# Mutations in a nanobody designed against ribosome-binding factor A

Target, ribosome-binding factor A from Mycoplasmatota: MRSIPAARREEHLKQVLGIIIEGLDDKDLIFPSIIDIRLSNDLSVAKVFVSFFKKPNKGLEKLVSATNYIKKQLALYLKWRKIPNIIFKLDEVMEEGLKIDMIIKNIQSEKKPNI

Starting nanobody, numbered sequentially along its chain: EVQLVESGGGLVQAGGSLRLFCAASGFTVSEYTMAWLRQAPGKRREWVADILPFGVTVYADSVKDRFTISRDNAKNTVSLQMNSLKPEDTAIYFCAREPEYLIDSLDDWDADFLYWGQGTQVTVSS

All structures and outcomes here are computational predictions, with no experimental check.

1. The CDR3 mutation Y101I ranked about level with the starting design, which remained the baseline. The tyrosine had rested against target K79 and R81, whereas the shorter isoleucine reached only R81. Elsewhere, binder W47 gained contact with target E11, and binder D107 lost its hydrogen bond to target N41. The aromatic ring appeared to be dispensable.

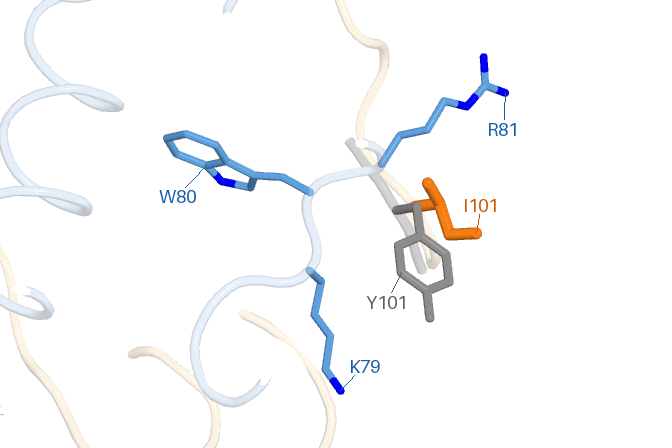
Y101I beside target K79, W80 and R81, with the old side chain in gray, the new one in orange and target residues in blue. Here and below, any dashes link polar atoms that lie close in one sampled model; some don't hold up in repeat predictions, and the text doesn't count them.

2. With V56T in CDR2, the variant ranked worse and was set aside. Valine had lain against target Q15, and threonine could not be placed reliably. The two side chains are similar in shape, but threonine has a hydroxyl in place of a methyl group, which suggested that this site prefers a nonpolar surface.

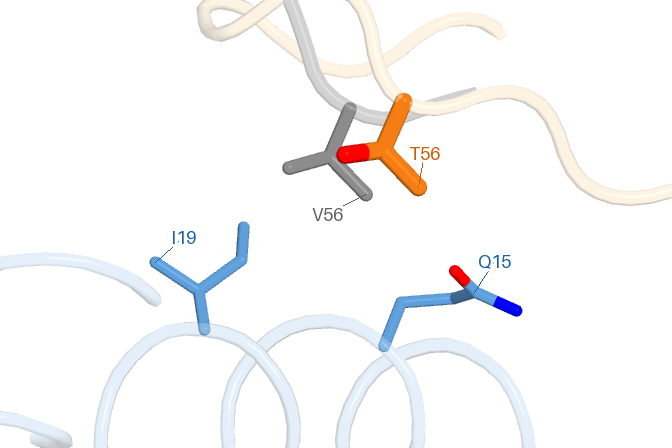
V56T with target Q15 and I19.

3. S105V, in CDR3, made no appreciable difference and was not kept. Serine had only grazed target R9, N41 and L43, and valine grazed N41 alone. Binder L106 and D107 lost their hydrogen bonds to target N41, while binder W47 exchanged contact with target I4 for E11. The steady ranking suggested that the bonds to N41 contributed little.

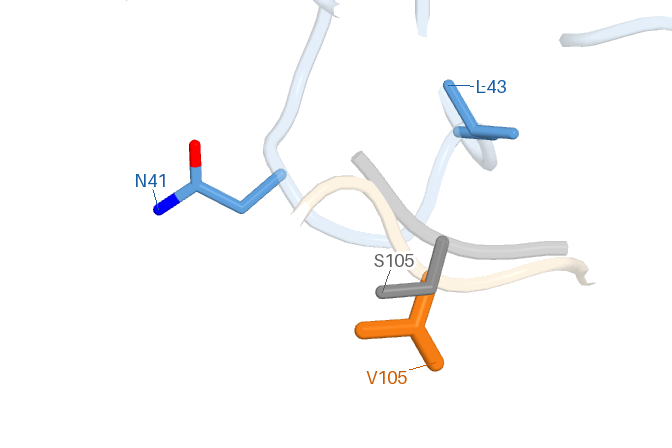
S105V with target N41 and L43.

4. The CDR2 mutation F54L ranked better and became the baseline. Leucine sat against Y77 in a target helix, as phenylalanine had, and binder W47 lost its contact with target I4. These contacts did not explain the gain, although a smaller, more flexible hydrophobic side chain may have fitted the tyrosine more comfortably.

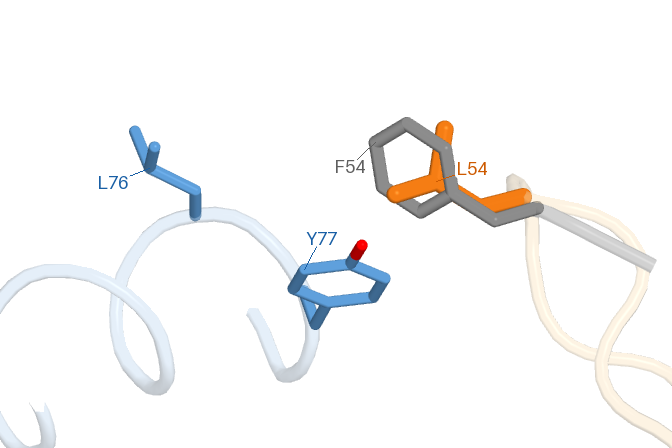
F54L with target L76 and Y77.

5. Y101I, now made on the F54L baseline, again left the ranking essentially unchanged and was not retained. As before, contact with target K79 disappeared while that with R81 persisted. Seeing this in two backgrounds strengthened the inference that the ring's contact with K79 mattered little.

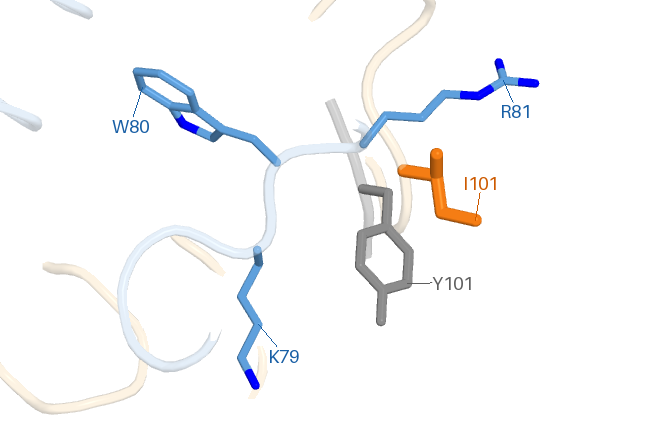
Y101I with target K79, W80 and R81.

6. Y101E, at the same CDR3 position, ranked neither better nor worse, so the tyrosine stayed. Glutamate replaced the packing against target K79 and R81 with a salt bridge to R81. An acid complements this basic loop, but the cost of drawing charged groups out of water may have offset the attraction.

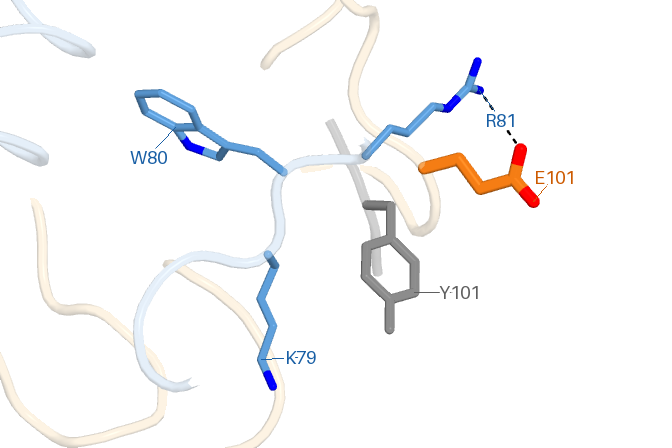
Y101E with target K79, W80 and R81.

7. The variant carrying D104Y in CDR3 ranked alongside the baseline and did not replace it. Aspartate had touched target R81 and K82, whereas tyrosine lay against the hydrophobic L43 and W80. Binder E98 gained a salt bridge to target R9, and the backbone of binder I103 lost its hydrogen bond to that arginine. The gains and losses may have cancelled.

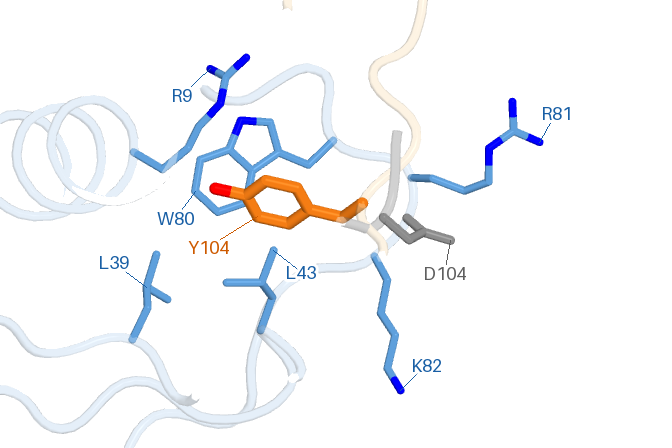
D104Y with target R9, L39, L43, W80, R81 and K82.

8. L52Y, in CDR2, was expected to hurt and was dropped. Leucine had packed against target H12, but the prediction gave no dependable position for the tyrosine. A long, rigid ring may have been too large for the space beside this target helix.

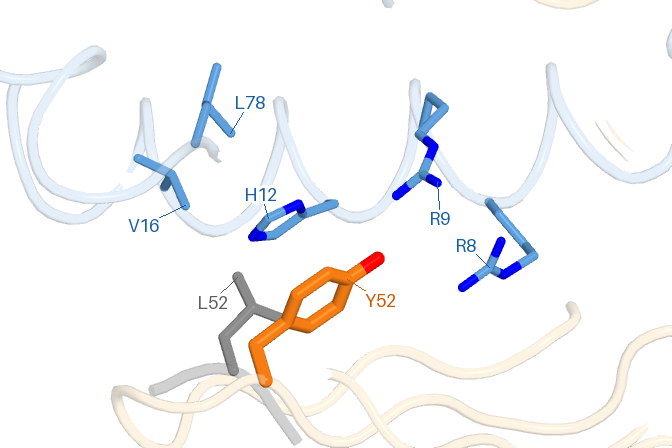
L52Y with target R8, R9, H12, V16 and L78.

9. Together, D50E in CDR2 and D107F in CDR3 ranked far worse, and neither was kept. Binder D50 had formed a salt bridge with target R8 and a hydrogen bond with H12, while binder D107 had hydrogen-bonded to target N41. The placement of both replacements was uncertain. Glutamate keeps the charge but might overreach its partners, and a phenylalanine side chain cannot reproduce the hydrogen bond. The loss could not be assigned to either mutation alone.

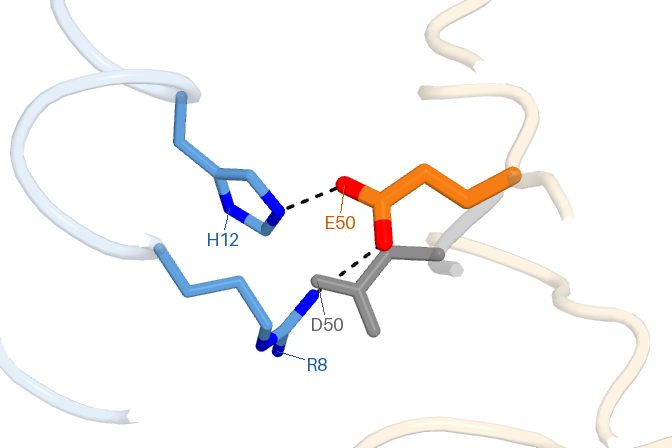
D50E with target R8 and H12.

10. The CDR3 mutation S105D was roughly neutral, and the baseline stood. Serine's glancing contacts with target R9, N41 and L43 gave way to an aspartate with no consistent partner. As with S105V, binder L106 and D107 lost their hydrogen bonds to target N41 at no evident cost.

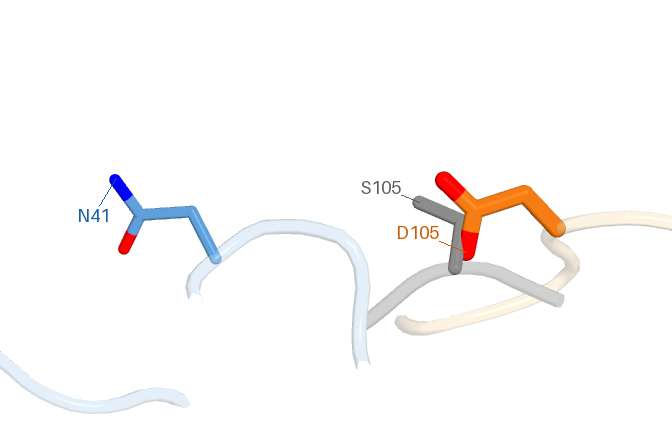
S105D with target N41.

11. On its own, D50W in CDR2 ranked far worse and was discarded. It removed the carboxylate that had linked target R8 and H12, and no reliable arrangement emerged for the tryptophan. This single mutation showed that position 50 was sensitive, though lost charge and added bulk were both plausible causes. A need for a short acidic side chain would also fit the variant containing D50E.

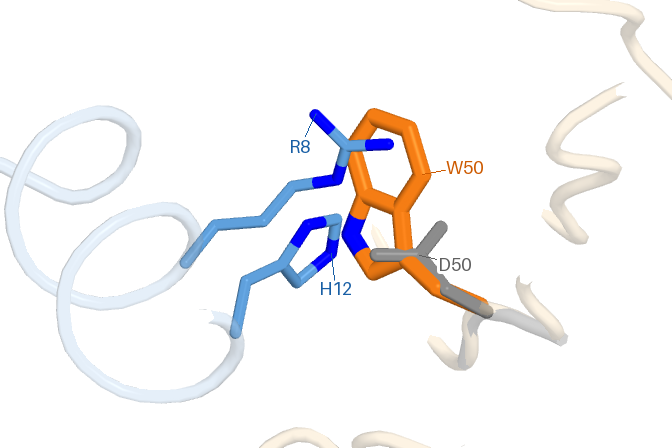
D50W laid onto the earlier design's pose, with target R8 and H12.

12. D107E, in CDR3, ranked much like the baseline and was not adopted. Glutamate preserved the hydrogen bond that aspartate had made to target N41. This contact with a target loop apparently had room for an extra methylene group but gained nothing from it.

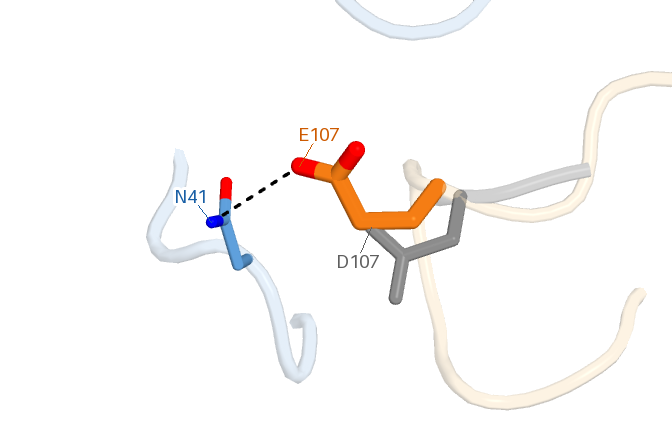
D107E with target N41.

13. The paired CDR3 mutations I103G and D107N were expected to help, and both joined F54L in the baseline. Glycine kept the hydrogen bond to target R9 that isoleucine had made through its backbone, while asparagine only brushed target N41, where aspartate had hydrogen-bonded. Binder L102 also gained a backbone-to-backbone hydrogen bond with target R81. Glycine's flexibility may have let the loop settle, or removing the charge at 107 may have helped, but neither mutation was tested alone.

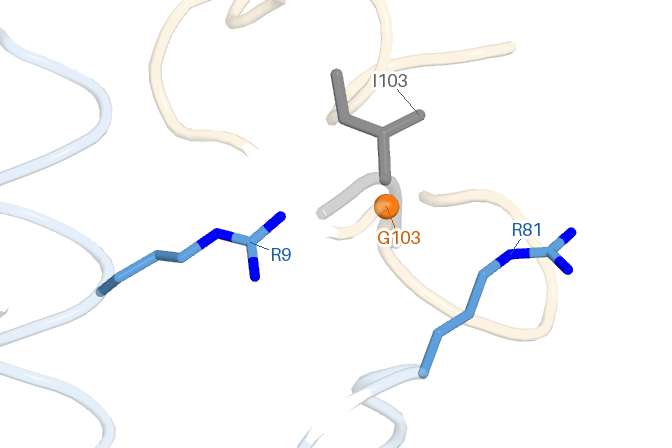
I103G with target R9 and R81.

14. Combining V58N in CDR2 with L102K in CDR3 gave a variant that ranked far worse and was rejected. Binder V58 had rested on target E11, H12 and Q15. Binder L102 had packed against target R9 and W80, with its backbone bonded to those of target K79 and R81. Neither new residue could be positioned with confidence. Both mutations replaced hydrophobic side chains with polar ones, and lysine might have been repelled by the basic residues nearby, but their effects could not be separated.

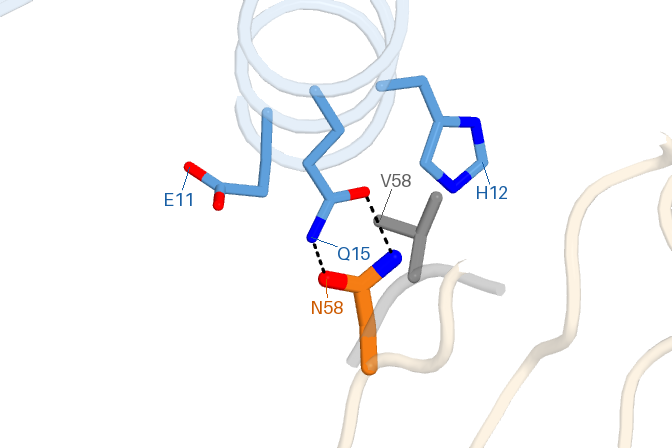
V58N with target E11, H12 and Q15.

15. W109I, in CDR3, ranked far better and was carried into the baseline. Tryptophan had contacted only target P5, whereas isoleucine lay against both I4 and P5. Binder L106 also gained contact with target P5, although binder L52 lost its contact with target H12. The compact, branched side chain probably suited this small hydrophobic patch at the start of the target helix better than the broad indole ring did.

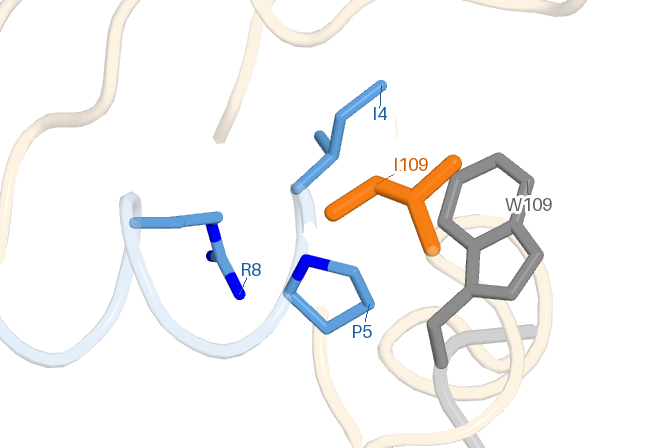
W109I with target I4, P5 and R8.

16. The CDR3 mutation L102T ranked worse, so leucine was retained. Threonine still touched target R9, formed hydrogen bonds to R9 and the K79 backbone, and kept the backbone pairing with K79. It lacked leucine's packing against target W80 and the backbone pairing with R81. Elsewhere, binder L52 regained contact with target H12. The added polar bonds apparently could not replace what the larger hydrophobic residue had provided.

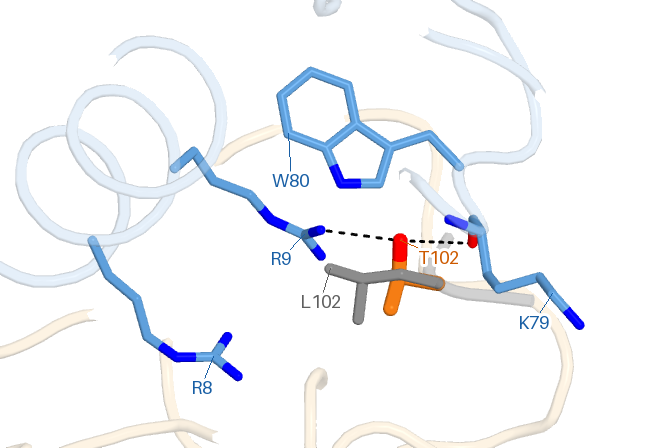
L102T with target R8, R9, K79 and W80.

17. P53A, in CDR2, left the ranking about where it was and was not taken forward. Proline had made only marginal contact with target K79, and alanine had no lasting contact with the target. Binder S105 gained a backbone hydrogen bond to target R9 without evident benefit. Position 53 seemed peripheral to the interface.

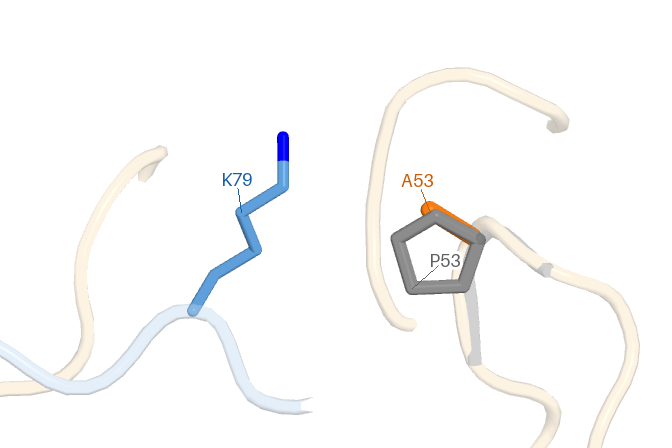
P53A with target K79.

The best design overall carried F54L, I103G, D107N and W109I. It ranked far better than the starting nanobody, and its interface was predicted with confidence.

Final nanobody: EVQLVESGGGLVQAGGSLRLFCAASGFTVSEYTMAWLRQAPGKRREWVADILPLGVTVYADSVKDRFTISRDNAKNTVSLQMNSLKPEDTAIYFCAREPEYLGDSLNDIDADFLYWGQGTQVTVSS

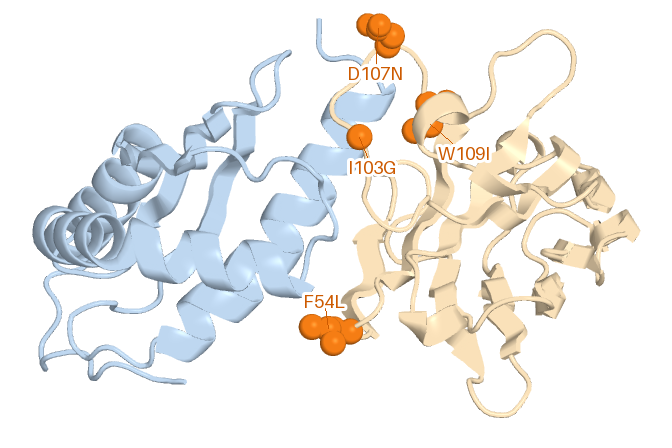
The whole final complex, with the target in pale blue, the binder in pale orange and the side chains that differ from the start as orange spheres.

Taken together, the predictions favored a binder that met the target helix bearing R8, R9 and H12 with well-placed acidic side chains. Binder D50, E98 and D112 all formed salt bridges with target R8, while D112 also paired with target R9 and D50 hydrogen-bonded to target H12. Of these acids only D50 was varied, and aspartate fared best. Binder W47 and F113 added aromatic packing against target R8, and binder K64 paired with target E11, although these positions were not tested.

Around that charged center, the predictions favored aliphatic side chains of moderate size. These were binder I109 against target I4 and P5, binder L54 against target Y77, binder V56 against target I19 and Y77, and binder L102 against target R9 and W80. Binder V58 and L106 supplied further packing. The CDR3 backbone also took part, bonding to target K79 and R81 through L102 and to target R9 through G103, a glycine that was favored in combination with N107.

The changes to avoid, by these predictions, were bulky aromatic rings at binder positions 50 and 52 and polar replacements at 56 and 102, and possibly at 58. Positions 53, 101, 104 and 105 tolerated the mutations tried but gained nothing from them. Against this target, a well-fitted hydrophobic side chain was expected to help more than a larger ring or an extra polar contact.